The target was the putative low calcium response protein LcrH from Protochlamydia, with the sequence: MQWEDKMTTSNYRLVDLQEKEIMAKTKNLHYMAYHLYRDRQYEEASLFFRLLTVVNHDEPKYWKGLGACLQMKQDYSEALNCYIHTQSLYNKQLDPYLYIYAADCYFALNQIDDGLKALEAARLSAPQNAQILKHVALMKTQWESSPKNN

The starting design was a 78-residue minibinder with the sequence: MKTFAPEVIAKIYILVMAALNAGGEAYKAYRKAKKEPKSKKLKKEAKKKLKTALKALKAILDEYKKNGMEGTSFDDLL

The site was a largely helical surface on which the hydrophobic target residues L29, M32, L36, L47, F48, L51 and V54 lay alongside the charged K25, E44 and R50. Binder helix 1 mainly covered the stretch from target K25 to H35, helix 2 covered target L36 to V54, and the C-terminal loop reached target V54. All structures and effects on binding were computed, and none was tested experimentally. Each design was compared with the template, the best sequence up to that point, beginning with the starting design.

Design 1 introduced L78N at the binder's C terminus, where leucine had no persistent target contact. It scored below the template. The asparagine also found no lasting partner, while the binder shifted and its Y30 gained a hydrogen bond to target D39. These contacts did not explain the decline.

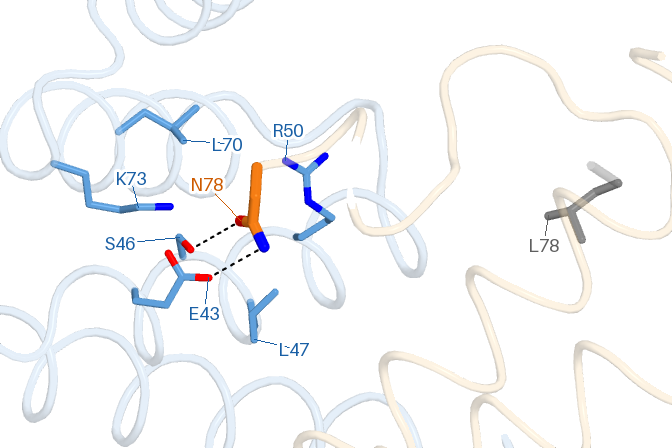
L78N near target L47, R50 and L70, with the old binder overlaid on the new pose, the old side chain gray, the new one orange and target residues blue. Only one of the repeated predictions is pictured each time, with dashes for its possible hydrogen bonds; the text counts only contacts that most of the models share.

In design 2, D76K reversed the charge of a loop residue that had no regular partner on the target. The mutation was predicted to be tolerated, and the template was kept. The lysine formed a salt bridge with target D58, but pairing charges from a flexible loop may have cost about as much in solvation and mobility as it returned.

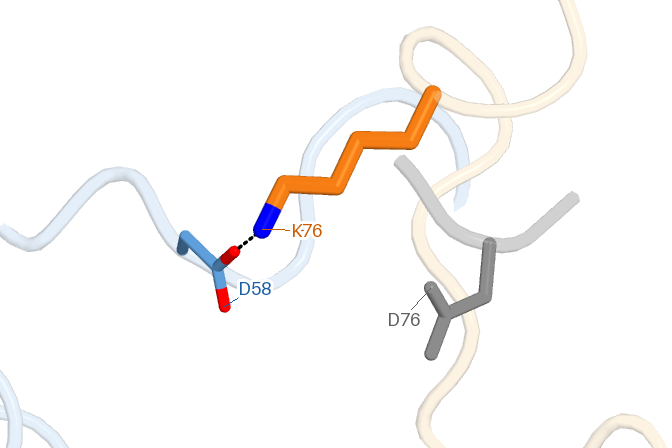
D76K and target D58, with the old binder overlaid on the new pose.

Design 3 changed the unengaged terminal leucine through L78M. Predicted affinity was essentially unchanged. Methionine made no lasting contact, the pose moved, and binder F74 lost its contact with target V54. Together with L78N, this suggested a preference for a nonpolar terminal residue, although no direct interaction accounted for it.

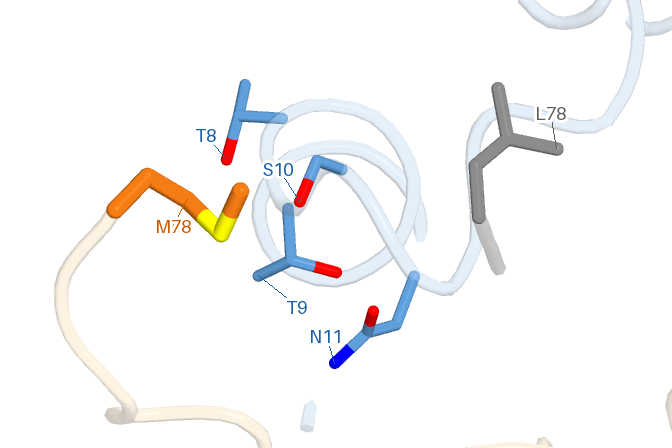
L78M near target T8 to N11, with the old binder overlaid on the new pose.

Design 4 combined N21E/G24T in helix 1, where N21 had hydrogen-bonded to target K25 and G24 had grazed target L29. It was a better predicted binder and became the template. E21 formed a salt bridge with target K25, T24 lightly contacted target K25, N28 and L29, and binder R31 settled against target Y31. Charge pairing and the replacement of a flexible glycine within a helix could both have helped, and this design did not separate them.

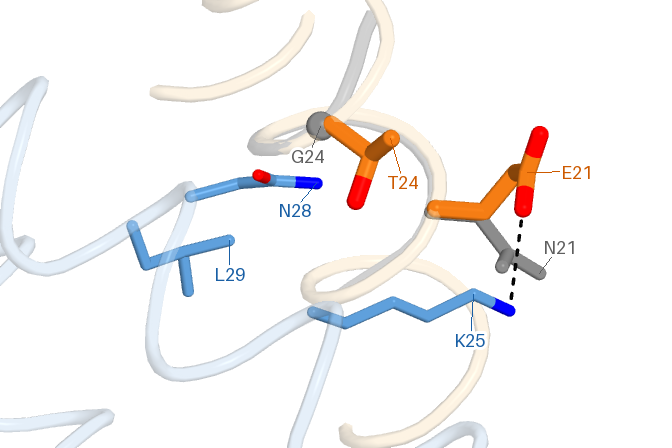
N21E/G24T with target K25, N28 and L29.

Design 5 carried Y27L, replacing a helix 1 tyrosine that lay against target N28, Y31 and M32. It scored about level with the template. Leucine reached the same residues, suggesting that this patch did not require an aromatic ring. Binder T24 and Y30 gained hydrogen bonds to target N28 and D39, respectively, while binder R31 lost contact with target Y31.

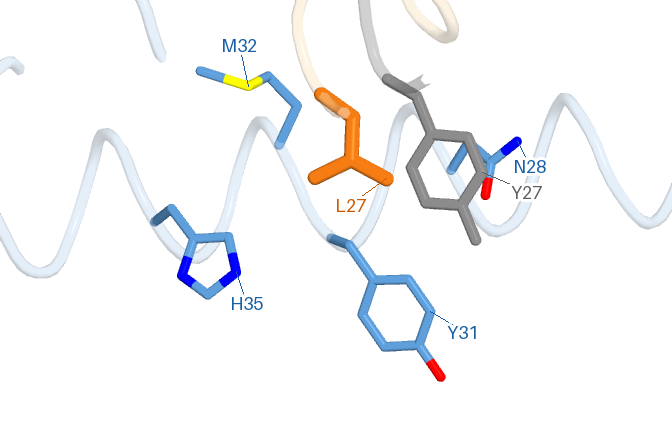
Y27L with target N28, Y31, M32 and H35.

In design 6, A19L enlarged a helix 1 alanine that just reached target L51. Predicted affinity fell sharply. The complex could not be modeled reliably, so no contacts could be assigned to the leucine. One possibility was that the space around A19 was too small for it.

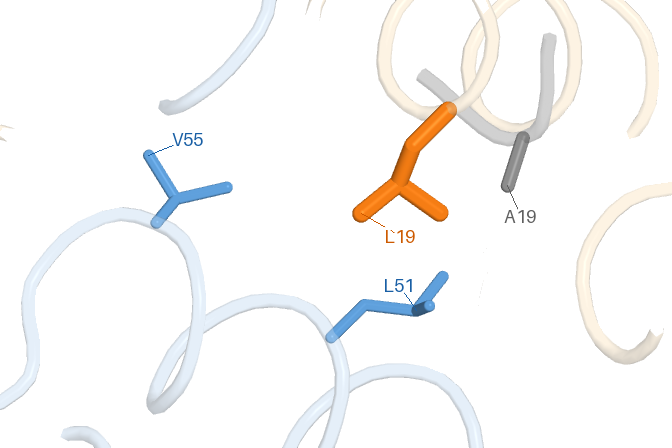
A19L with target L51 and V55.

Design 7 altered the neighboring position with L20W. The leucine had rested against target I22, K25 and L29. This design scored far below the template. Tryptophan kept those partners and added target L14, L17, L51 and V55, but binder Y13 lost its hydrogen bond to target Q18 and binder M17 parted from target I22. The bulky ring probably disturbed the surrounding fit despite touching more of the target.

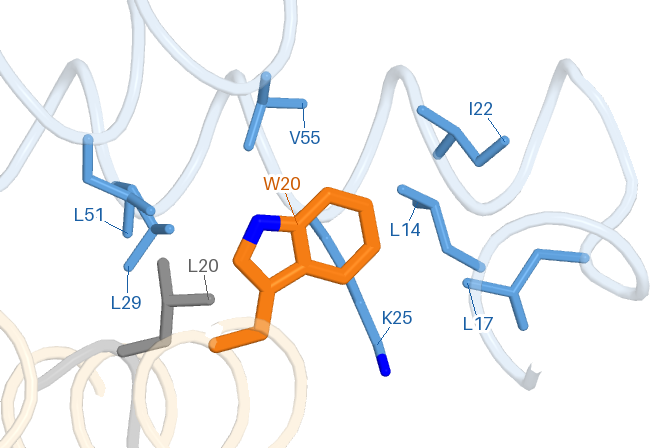
L20W with target L14, L17, I22, K25, L29, L51 and V55.

Design 8 paired L50I/S73T. In helix 2, L50 had contacted target L36 and F48, and in the loop, S73 had contacted target H57. The pair was predicted to be damaging. In a shifted pose, I50 met target E44 and F48, T73 had no stable partner, and binder L54, L57 and K58 each lost contacts. New polar links from binder Y30 and K34 to target D39 apparently did not compensate. The β-branched isoleucine may have unsettled helix 2, but neither mutation was tested alone.

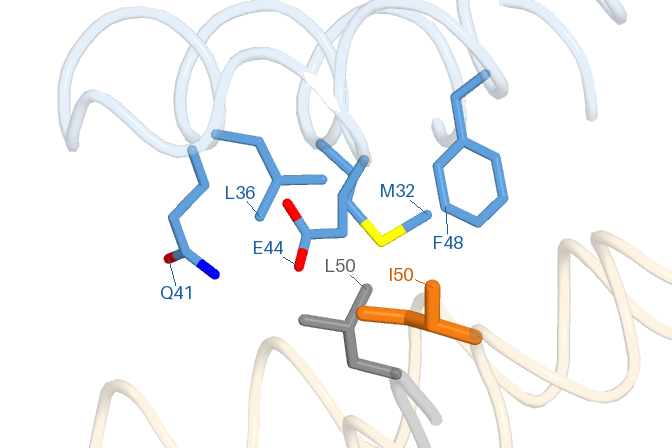
L50I with target M32, L36, Q41, E44 and F48.

Design 9 introduced L61Q at a helix 2 leucine lying against target R50. Predicted affinity rose, and the template now carried N21E/G24T/L61Q. Glutamine stayed against target R50, while binder K58 and F74 lost contact with target L47 and V55, respectively. A polar amide plausibly suited the arginine's charged surroundings better than leucine did, although no new hydrogen bond was seen.

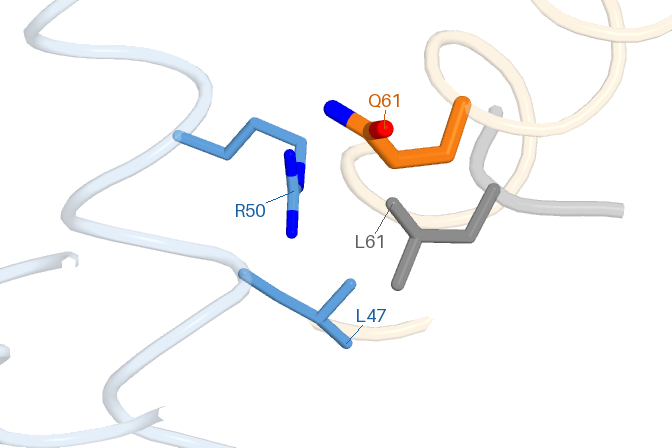
L61Q with target L47 and R50.

In design 10, I12F/Q61L enlarged a helix 1 residue without a consistent target contact and replaced the glutamine beside target R50. The result was a poorer predicted binder. F12 reached target V54, L61 contacted target L47 and R50, and binder K58 regained target L47. Loss of the glutamine was the likely cause, given design 9, and the separate effect of I12F remained unknown.

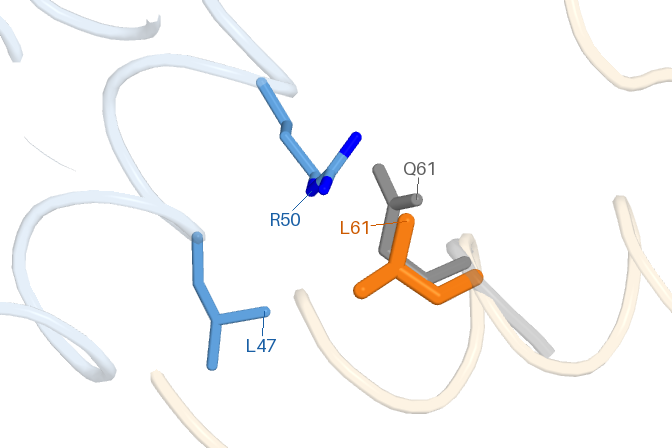
Q61L with target L47 and R50.

Design 11 carried D75L, at a loop aspartate that did not stably engage the target. It scored about the same as the template, which was retained. The pose shifted, with L75 meeting target W63, N81 and H85 and binder T72 hydrogen-bonding to target E78. Binder S73 and F74 meanwhile released target H57 and V54, so the loop appeared to have traded one attachment for another of similar value.

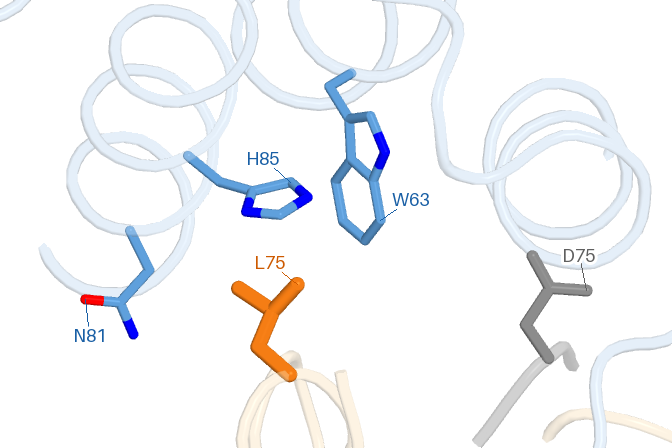
D75L with target W63, N81 and H85, the old binder overlaid on the new pose.

Design 12 combined E21N/D75L, changing both the glutamate paired with target K25 and the free loop aspartate. Predicted affinity fell. N21 made a hydrogen bond to target K25 in place of the salt bridge, and L75 lay against target V55 and N56, with a backbone hydrogen bond to V55. Because D75L alone had been tolerated, the result pointed to the value of the charge at position 21, although the leucine sat differently here.

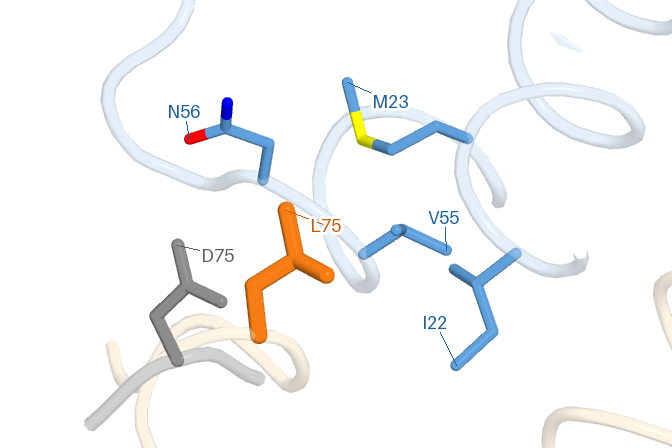
D75L with target I22, M23, V55 and N56, the old binder overlaid on the new pose.

In design 13, Q61L/D75L joined the same loop mutation to a change in the residue facing target R50. The combination scored below the template. L75 again engaged target V55 and N56, whereas L61 only brushed target V54, and binder V16 lost contact with target L51. In agreement with designs 9 and 10, glutamine appeared to suit position 61 better than leucine.

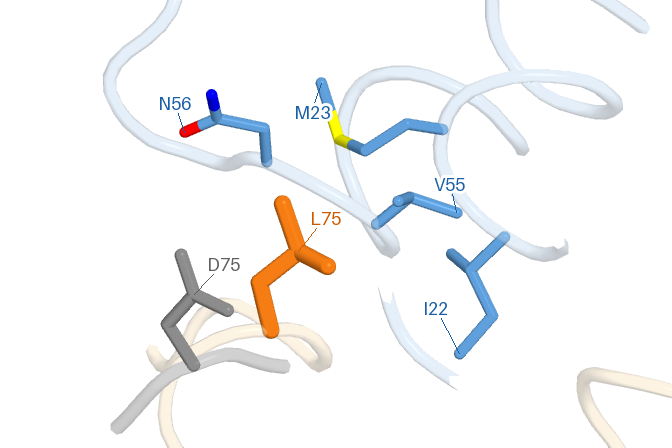
D75L in design 13 near target V55 and N56, with the old binder overlaid on the new pose.

Design 14 removed the charge of the unpaired loop aspartate through D75N. This was predicted to be tolerated, without displacing the template. The asparagine made marginal contact with target E19, binder Y13 met target Q18, and the backbone of binder G71 hydrogen-bonded to target H57. With aspartate, leucine and asparagine performing alike, position 75 seemed to contribute little.

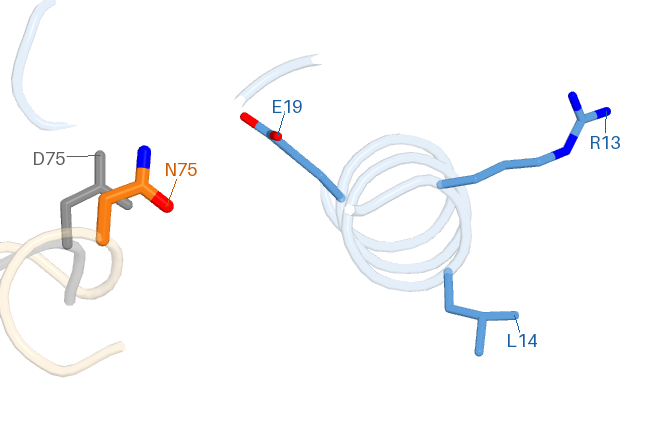
D75N with target R13, L14 and E19.

Design 15 introduced L54V, shortening a helix 2 side chain that touched target E44 and F48. Predicted affinity held steady, and the mutation was not carried forward. Valine kept target E44 but no longer reached F48, while binder K58 regained target L47. Binder L50 and L57 may have covered target F48 well enough on their own.

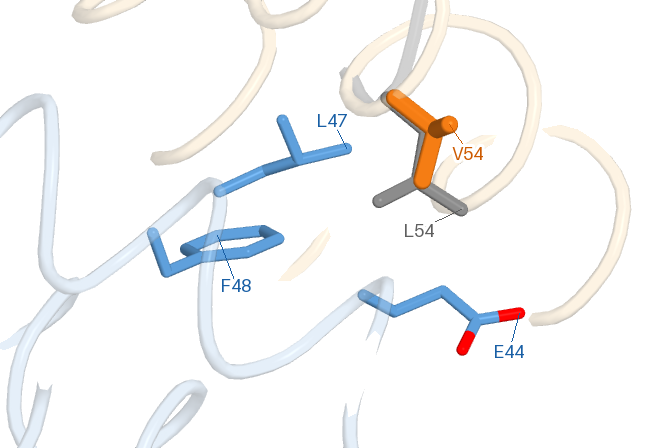
L54V with target E44, L47 and F48.

In design 16, A19M placed a long, flexible side chain where alanine had lightly touched target L29 and L51. The mutation was predicted to be severely damaging. Methionine lay against target L51, but binder V16 and L20 both lost that residue, and binder Y30 lost target Y31. Taken with A19L, this suggested that helix 1 needed a small residue here to seat closely.

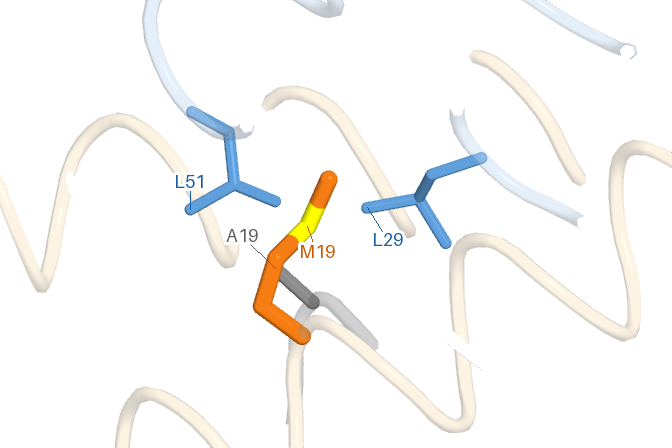
A19M with target L29 and L51.

Design 17 replaced both helix 1 tyrosines facing target Y31 and M32 through Y27T/Y30T. Y27 had also contacted target N28, and Y30 target H35. The design scored on a par with the template and was not adopted. T27 retained target N28 and Y31 and hydrogen-bonded to the N28 backbone, while T30 retained target M32 and H35. The added hydrogen bond may have offset the smaller contact surface.

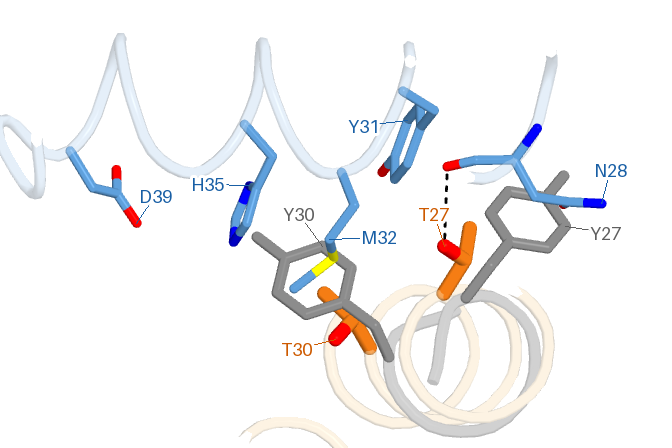
Y27T/Y30T with target N28, Y31, M32, H35 and D39.

Design 18 combined Y13S/L57Y. Y13 in helix 1 had no persistent contact in this template, whereas L57 in helix 2 sat among target L47, F48 and L51. It was a far poorer predicted binder. S13 only skimmed target Q18, Y57 exchanged target F48 for R50, and binder V16 and L20 lost target L51. The larger, more polar tyrosine probably fitted the hydrophobic patch badly, though a contribution from Y13S could not be excluded.

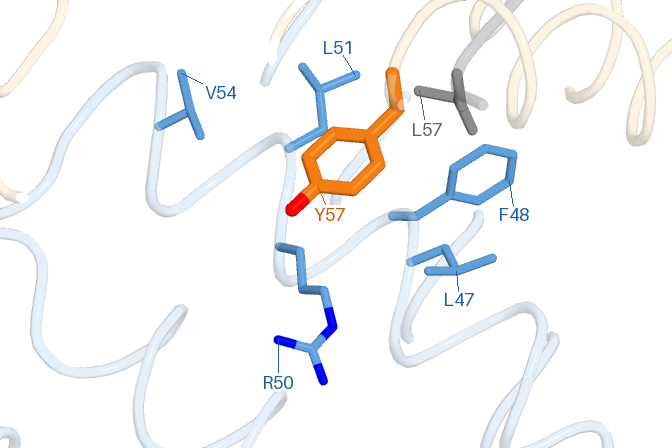
L57Y with target L47, F48, R50, L51 and V54.

The best sequence overall was design 9, carrying N21E/G24T/L61Q. It scored far above the starting design and had a confidently predicted interface. Its sequence was: MKTFAPEVIAKIYILVMAALEAGTEAYKAYRKAKKEPKSKKLKKEAKKKLKTALKALKAIQDEYKKNGMEGTSFDDLL

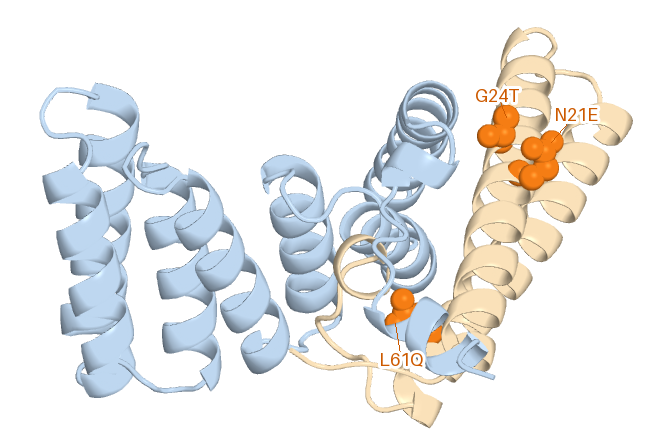
The final complex, with the target pale blue, the binder pale orange and the side chains that differ from the start as orange spheres.

Overall, the predictions favored a closely fitted aliphatic core, with binder V16, L20 and L57 around target L51 and binder L50, L54 and L57 over target F48. Beside the target's basic residues they favored polar partners, namely glutamate at position 21 for K25 and glutamine at position 61 for R50. Binder T24 accompanied E21 but was never assessed alone. Binder Y27, Y30 and R31 covered the patch around target Y31, while binder Y64 and F74 met target V54 and binder S73 met target H57. Smaller side chains were tolerated at positions 27, 30 and 54, and new contacts from loop positions 75 and 76 brought no predicted gain.

The predictions disfavored asparagine at position 78 and the L50I/S73T pair. Above all, they disfavored added bulk near target L51, as seen with leucine or methionine at position 19, tryptophan at position 20 and, less certainly, tyrosine at position 57. Alanine at position 19 and leucine at positions 20 and 57 remained the preferred residues.